Scientist: The target is a cold shock domain-containing protein from Chitinophagaceae.

Target sequence: MRKGVVSYFNSGKGFGFIEDHENGRRLFVHQSSADLMLQEGLEVFFESERGPKGYTAVHVSGSKPQEIQ

Starting minibinder: QKRKEIEKLIRRASRILKEMQRFQRRKGKKLDEKSRRFFTQQINRLASLIQQLQQYLSADSGADMEFLLEQAEALAEDEGNAQRFLDYFRADL

Here is the predicted structure of the unmutated complex.
Amino acid sequence: MRKGVVSYFNSGKGFGFIEDHENGRRLFVHQSSADLMLQEGLEVFFESERGPKGYTAVHVSGSKPQEIQ
Amino acid sequence: QKRKEIEKLIRRASRILKEMQRFQRRKGKKLDEKSRRFFTQQINRLASLIQQLQQYLSADSGADMEFLLEQAEALAEDEGNAQRFLDYFRADL
């Protein structure tokens, strides 16, 4: 599990990039991989996948499930 | 050889840079402000990384292979991100 901030998001096309807080790496993200509406500036938790075109963020969520019992 | 792989990467990244610059000239005014700014930043980052890596290879330093590989990885990530970014805007058609 990793944490980062959405540094760019195009709501009309449904994609953007996340900047990883620990290493500064930029990961591609599609809205369909997130549980919430993505927008620039949003802090998110995610998993990193490496593919032939670079890193992609998957299982993107807005907060840790600390409200779940 | 790692040098040849890096030179291939530079050629790919240079192609994407040209495509982004052409897209910006042809359709840049149709982008929203944030997308236009991000597009320009991507162009500048990619150009800077290409230039730095070329200078490193030309210097034939070989003093820090680890640093050279880090720069090459950064270029590969930026090239891949730039391509995916460009594809989304071209796929709109």

Colleague: Every structure and binding outcome here comes from prediction, and nothing has been measured.

Scientist: What does Ser35→Gln do in the binder's second helix?

Colleague: It is predicted to be deleterious. Serine lies against the target's Tyr8 and hydrogen-bonds to it. With glutamine, the complex cannot be modelled reliably, so I can only suggest that the longer side chain fits poorly.

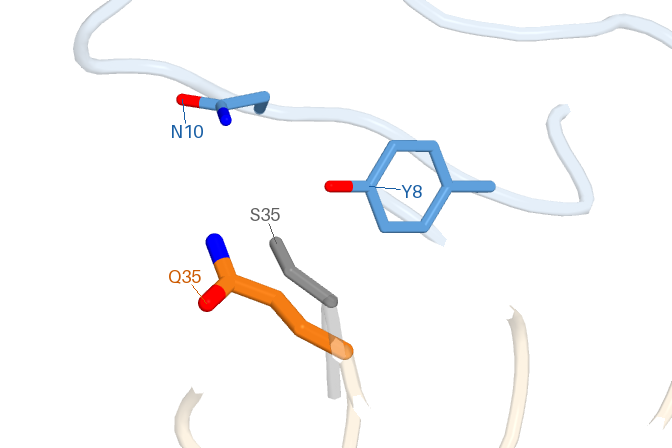
Ser35→Gln near the target's Tyr8 and Asn10, with the old side chain gray, the new one orange and target residues blue. Only one of the repeated predictions is pictured each time, with dashes for its possible hydrogen bonds; only those that persist from model to model count as bonds in the text.

Scientist: And Asp32→Glu/Arg84→Val, in a loop and the third helix?

Colleague: Predicted affinity is lower. Asp32 only grazes the target's Asn10, whereas Arg84 rests on target Phe28 and Lys53 and hydrogen-bonds to Thr56 and the Tyr55 backbone. Valine's side chain cannot form such bonds, but the placement is uncertain and neither mutation is isolated.

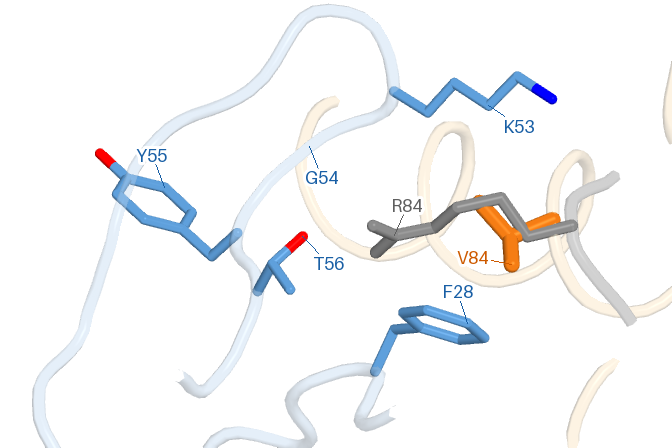
Arg84→Val beside target Phe28, Lys53, Tyr55 and Thr56.

Scientist: How about Arg45→Asn/Phe85→Trp, in the second and third helices?

Colleague: This candidate is predicted to bind more weakly. Arg45 lies along the target's Arg26 despite their shared charge, and Phe85 covers the target's aromatic patch of Tyr8, Phe15 and Phe17. Tryptophan might crowd that patch, though no dependable pose shows it.

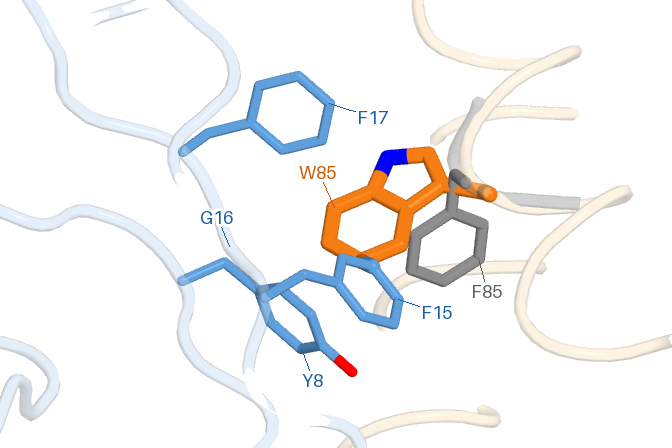
Phe85→Trp at target Tyr8, Phe15 and Phe17.

Scientist: What happens with Glu77→Trp, in the third helix?

Colleague: It is predicted to be neutral. Glutamate touches the target's Arg25 and Tyr55, forming a salt bridge with Arg25. Tryptophan trades that bridge for contact with target Arg26, including a backbone hydrogen bond, while binder Arg45 loses its contact there. Gains and losses may cancel.

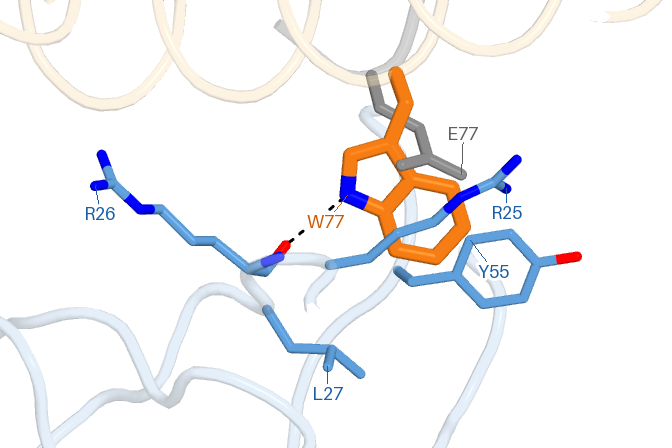
Glu77→Trp with target Arg25, Arg26 and Tyr55.

Scientist: And Glu77→Gln?

Colleague: Predicted affinity is higher, and this becomes the template. Glutamine hydrogen-bonds to the target backbone at Arg26 and Tyr55 and sits against Gly54 and Tyr55. Its amide can both donate and accept hydrogen bonds, which may suit exposed backbone. Meanwhile, binder Glu73 takes over the Arg25 salt bridge, and binder Gln41 and Gln83 reach target Arg26 and Lys53, respectively.

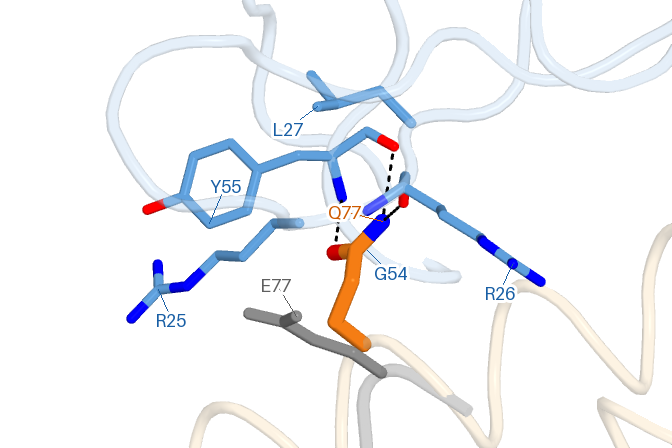
Glu77→Gln among target Arg25, Arg26, Gly54 and Tyr55.

Scientist: What about Glu73→Ile/Tyr88→Phe, both in the third helix?

Colleague: The pair is predicted to be strongly deleterious. Isoleucine gives up the salt bridge to target Arg25. Phenylalanine keeps tyrosine's packing against target Lys13, Phe15 and Phe28, and its backbone hydrogen-bonds to Lys13. The lost bridge is the more visible cost, but the missing hydroxyl could also matter.

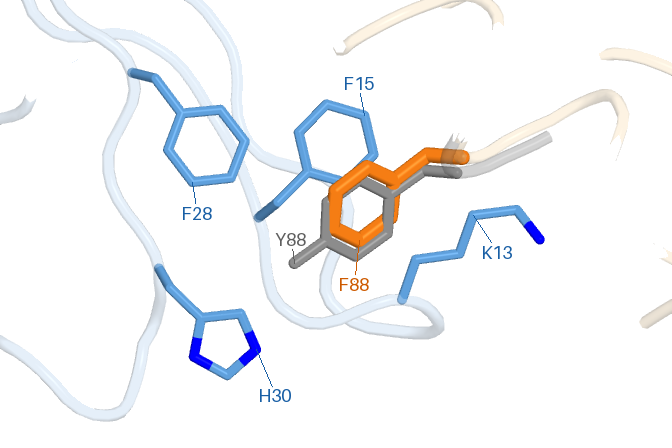
Tyr88→Phe beside target Lys13, Phe15, Phe28 and His30.

Scientist: How does Ser35→Asp/Glu79→Leu fare?

Colleague: It is predicted to bind more tightly, so both mutations enter the template. Aspartate keeps serine's contacts with target Tyr8 and adds a hydrogen bond to Asn10, which suggests that a short acceptor suits this spot. Position 79, in the third helix, makes no lasting target contact either way, although leucine could help by stabilizing the helix.

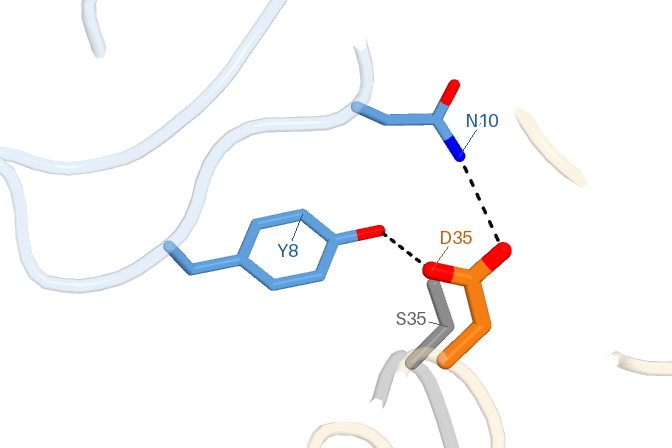
Ser35→Asp next to target Tyr8 and Asn10.

Scientist: And Lys34→Phe/Phe38→Leu in the second helix, together with Gln77→Val?

Colleague: Predicted affinity is much lower. In the template, Lys34 forms a salt bridge with target Glu40 and a hydrogen bond to the Phe9 backbone, while Phe38 rests on target Tyr8 and Phe17. This candidate removes that charge, that ring and the Gln77 amide together. Its pose is too uncertain to apportion the loss.

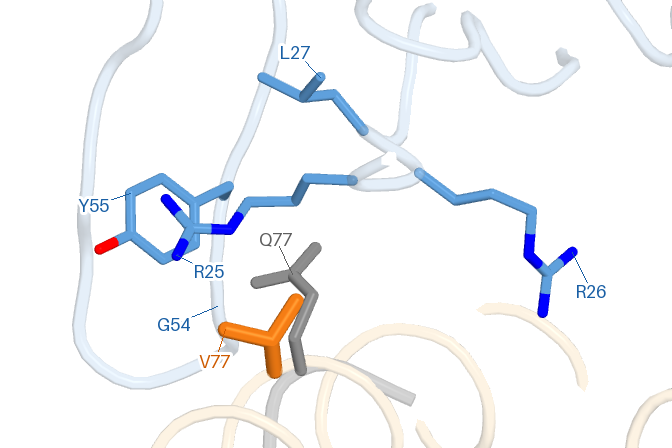
Gln77→Val near target Arg25, Arg26, Gly54 and Tyr55.

Scientist: What comes of Arg45→Trp/Phe85→Leu?

Colleague: The combination is predicted to be beneficial and becomes the template. Tryptophan lies against target Arg26 without arginine's charge repulsion. Leucine retains only Phe15 of the target's aromatic patch, and binder Arg84 loses its bond to Thr56. Relieved repulsion or an easier fit might help, but the contacts alone don't explain the gain.

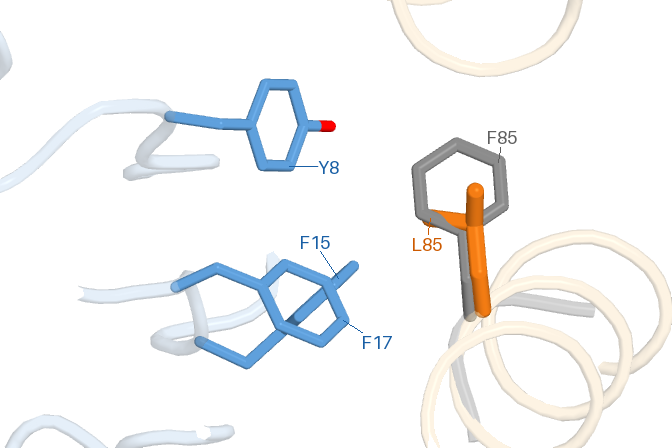
Phe85→Leu at target Tyr8, Phe15 and Phe17.

Scientist: Then what about Trp45→Arg/Gln77→Asp/Phe89→Leu?

Colleague: Predicted affinity is higher again, and all three are carried forward. Arg45 brings back the like-charge contact with target Arg26, so that repulsion is evidently tolerable. Asp77 keeps only the packing on target Tyr55, and Leu89, late in the third helix, keeps target Phe15 but leaves Lys13. Binder Arg84 regains hydrogen bonds to Thr56 and the Tyr55 backbone. Perhaps smaller side chains let the helix settle better, though no single mutation can take the credit.

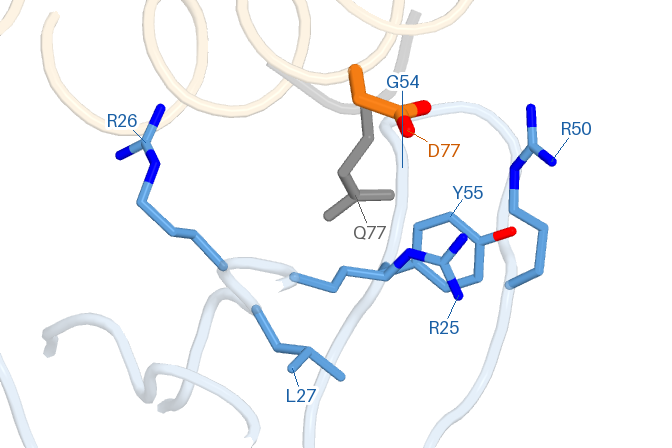
Gln77→Asp with target Arg25, Arg26, Arg50 and Tyr55.

Scientist: What does Lys30→Leu/Lys34→Ala do?

Colleague: It is predicted to be neutral, and the template stays. Position 30, in the first helix, has no persistent target contact with either residue. Ala34 drops lysine's links to target Glu40 and Phe9, so these seem dispensable, perhaps because water competes with exposed polar contacts.

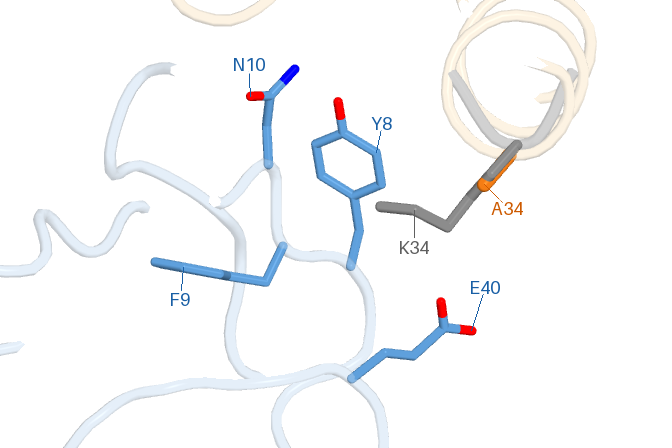
Lys34→Ala near target Tyr8, Phe9 and Glu40.

Scientist: And Phe38→Leu/Arg45→His, with Leu93→Glu at the binder's tail?

Colleague: That candidate is predicted to bind far more weakly. Leucine still touches target Tyr8 and Phe17, but offers them no aromatic face. His45 leaves target Arg26, and binder Asp78 loses its salt bridge to that residue. Position 93 stays out of the interface, so I suspect the other two mutations.

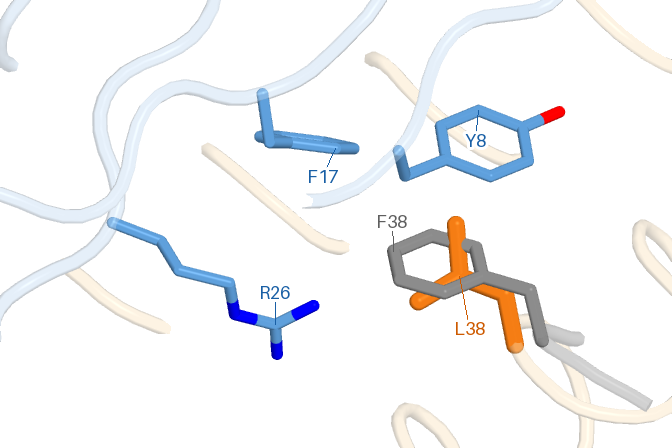
Phe38→Leu beside target Tyr8, Phe17 and Arg26.

Scientist: How about Gly80→Asp/Tyr88→Leu/Leu89→Asp, all in the third helix?

Colleague: Predicted affinity is markedly lower. Asp80 presses on target Lys53 and Gly54, where glycine merely brushed Lys53. Leu88 loses tyrosine's contact with target His30. Asp89 exchanges packing on target Phe15 for a salt bridge with Lys13, and binder Leu85 slips off target Phe17. The new charge pair probably cannot repay the lost hydrophobic cover.

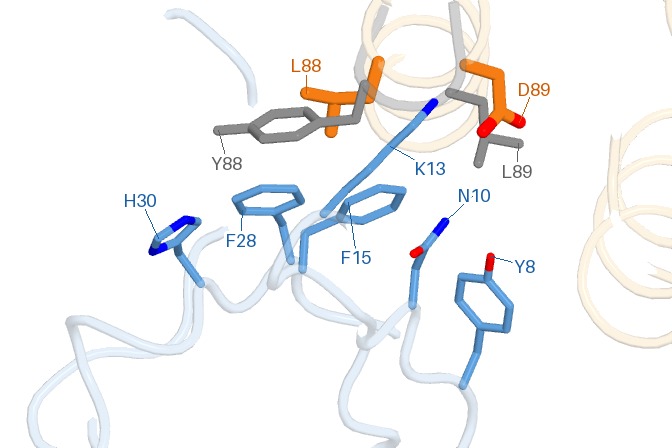
Tyr88→Leu/Leu89→Asp around target Lys13, Phe15, Phe28 and His30.

Scientist: And Tyr88→Glu/Leu89→Tyr?

Colleague: This is predicted to be deleterious. Glu88 loses target His30 and puts a charge against Phe15 and Phe28, which is likely unfavorable. Tyr89 keeps target Phe15, touches Lys13 and hydrogen-bonds to Tyr8, but a ring here apparently cannot replace the one at 88.

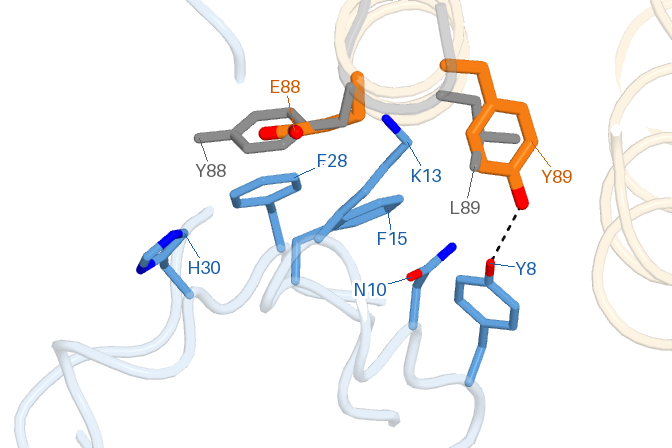
Tyr88→Glu/Leu89→Tyr around target Tyr8, Lys13, Phe15, Phe28 and His30.

Scientist: What happens with Asp35→Phe/Phe38→Ile?

Colleague: It is predicted to bind much more weakly. Phenylalanine cannot make aspartate's hydrogen bonds to target Tyr8 and Asn10, and branched isoleucine may fit Tyr8 and Phe17 less well than a flat ring. This is inference, since the binder has no trustworthy placement.

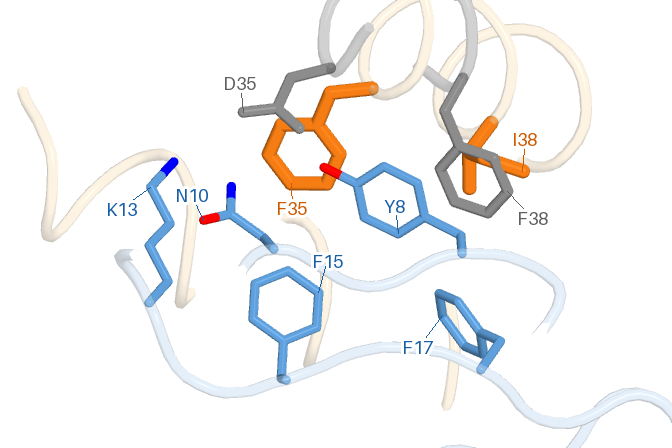
Asp35→Phe/Phe38→Ile near target Tyr8, Asn10 and Phe17.

Scientist: And Phe38→Leu with Asp78→Glu, in the third helix?

Colleague: Predicted affinity is far lower. Glu78 preserves the salt bridge to target Arg26, and Leu38 still meets Tyr8 and Phe17, although binder Arg84 loses its bond to the target's Lys53 backbone. So little changes that the contacts hardly explain the drop. The recurring losses with Leu38 suggest the ring matters, but that mutation never appears alone.

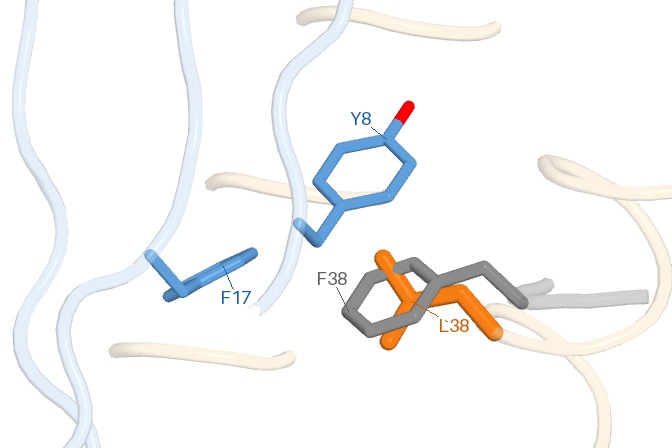
Phe38→Leu against target Tyr8 and Phe17.

Scientist: What about Ser61→Gly, in a binder loop?

Colleague: It is predicted to be neutral, so serine stays. Neither residue engages the target, and any added flexibility appears harmless.

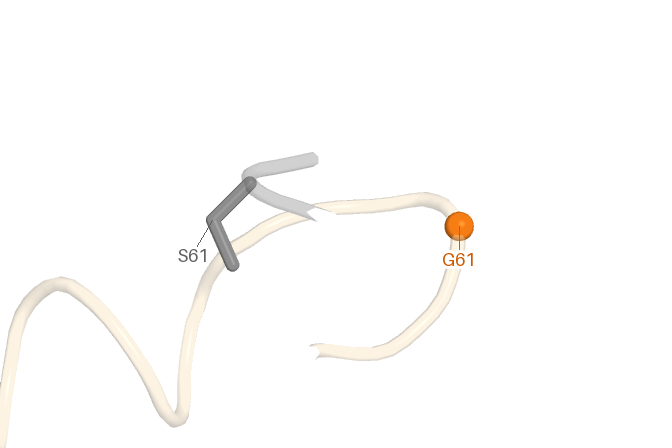
Ser61→Gly, with the old binder laid onto the new pose and no target residue near enough to draw.

Scientist: How does Phe38→Val/Arg84→Asp turn out?

Colleague: Strongly deleterious is the prediction. Valine reaches target Tyr8 but not Phe17. Asp84 stays on target Phe28 and forms a salt bridge with Lys53, yet forfeits arginine's hydrogen bonds to Thr56 and the backbone of Lys53 and Tyr55. Complementary charge seems insufficient when both side chains lose reach.

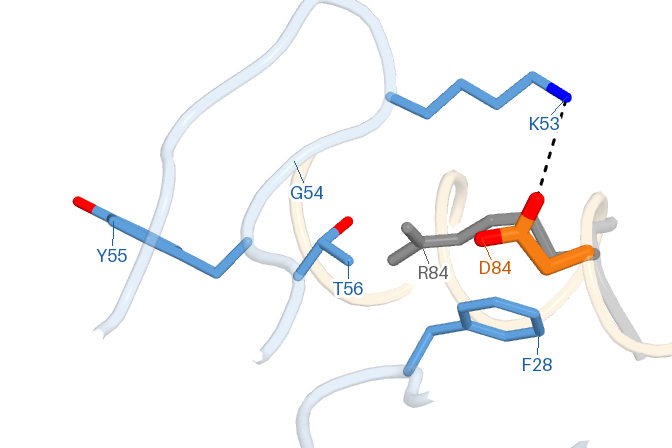
Arg84→Asp among target Phe28, Lys53, Tyr55 and Thr56.

Scientist: And Arg84→Lys/Leu85→Trp?

Colleague: This candidate is predicted to bind far more weakly. Lysine keeps the hydrogen bonds to target Tyr55 and Thr56 but loses Gly54 and the Lys53 backbone bond. Tryptophan retains leucine's contacts with target Phe15 and Phe17 and adds a hydrogen bond to Tyr8, while binder Tyr88 loses its backbone bond to target Lys13. Extra bulk may displace the helix, or lysine may be a poor substitute for arginine's broad, flat tip.

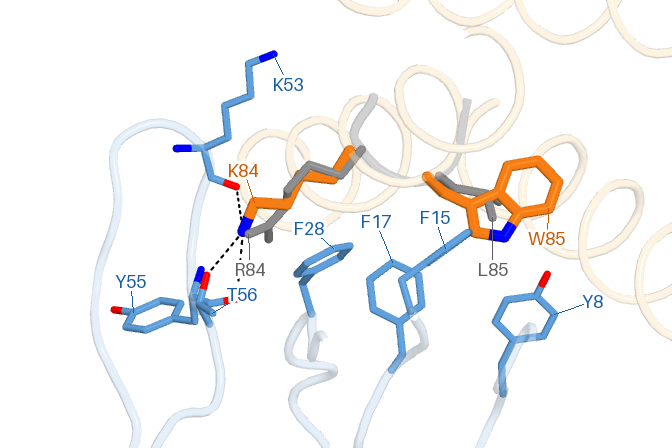
Arg84→Lys/Leu85→Trp beside target Tyr8, Phe15, Phe17, Phe28 and Thr56.

Scientist: Which design is best overall?

Colleague: The template carrying Ser35→Asp/Glu77→Asp/Glu79→Leu/Phe85→Leu/Phe89→Leu relative to the start. Its interface is confidently modelled, and its predicted affinity is much higher.

Final sequence: QKRKEIEKLIRRASRILKEMQRFQRRKGKKLDEKDRRFFTQQINRLASLIQQLQQYLSADSGADMEFLLEQAEALADDLGNAQRLLDYLRADL

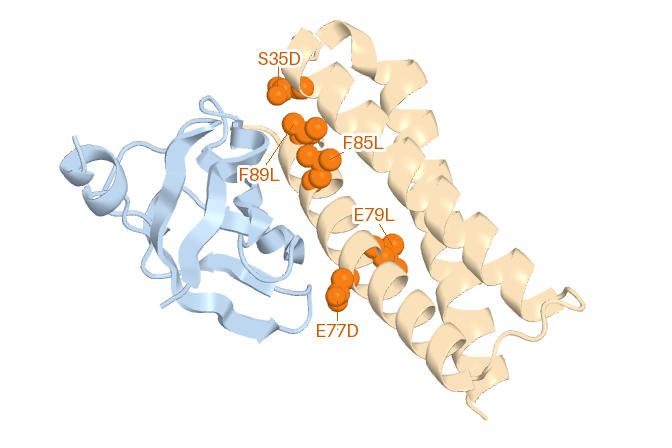
The whole final complex, with the target pale blue, the binder pale orange and side chains that differ from the start as orange spheres.

Scientist: So what does this target want from a binder?

Colleague: The predictions favor hydrophobic cover over its aromatic strands, edged with hydrogen bonds. Binder Phe38 supplies a ring for target Tyr8 and Phe17, and Tyr88 supplies one for Phe15, Phe28 and His30. Moderately sized leucines at 85 and 89 complete the cover on Phe15.

Around that core, they favor a short acceptor at binder position 35 for target Tyr8 and Asn10, and arginine at 84 for the stretch from Lys53 to Thr56. Target Arg26 is held by binder Gln42, Asp78 and Asn81, with Arg45 alongside. Position 77 accepts varied side chains, with glutamine or aspartate in the favored designs, while 30, 34 and 61 look tolerant.

The predictions argue against long or bulky residues at 35, aliphatic ones at 38, tryptophan at 85, replacing Arg84 or Tyr88, and trading hydrophobic packing for a salt bridge. Most of that evidence comes from combined mutations, so the individual preferences remain inferences.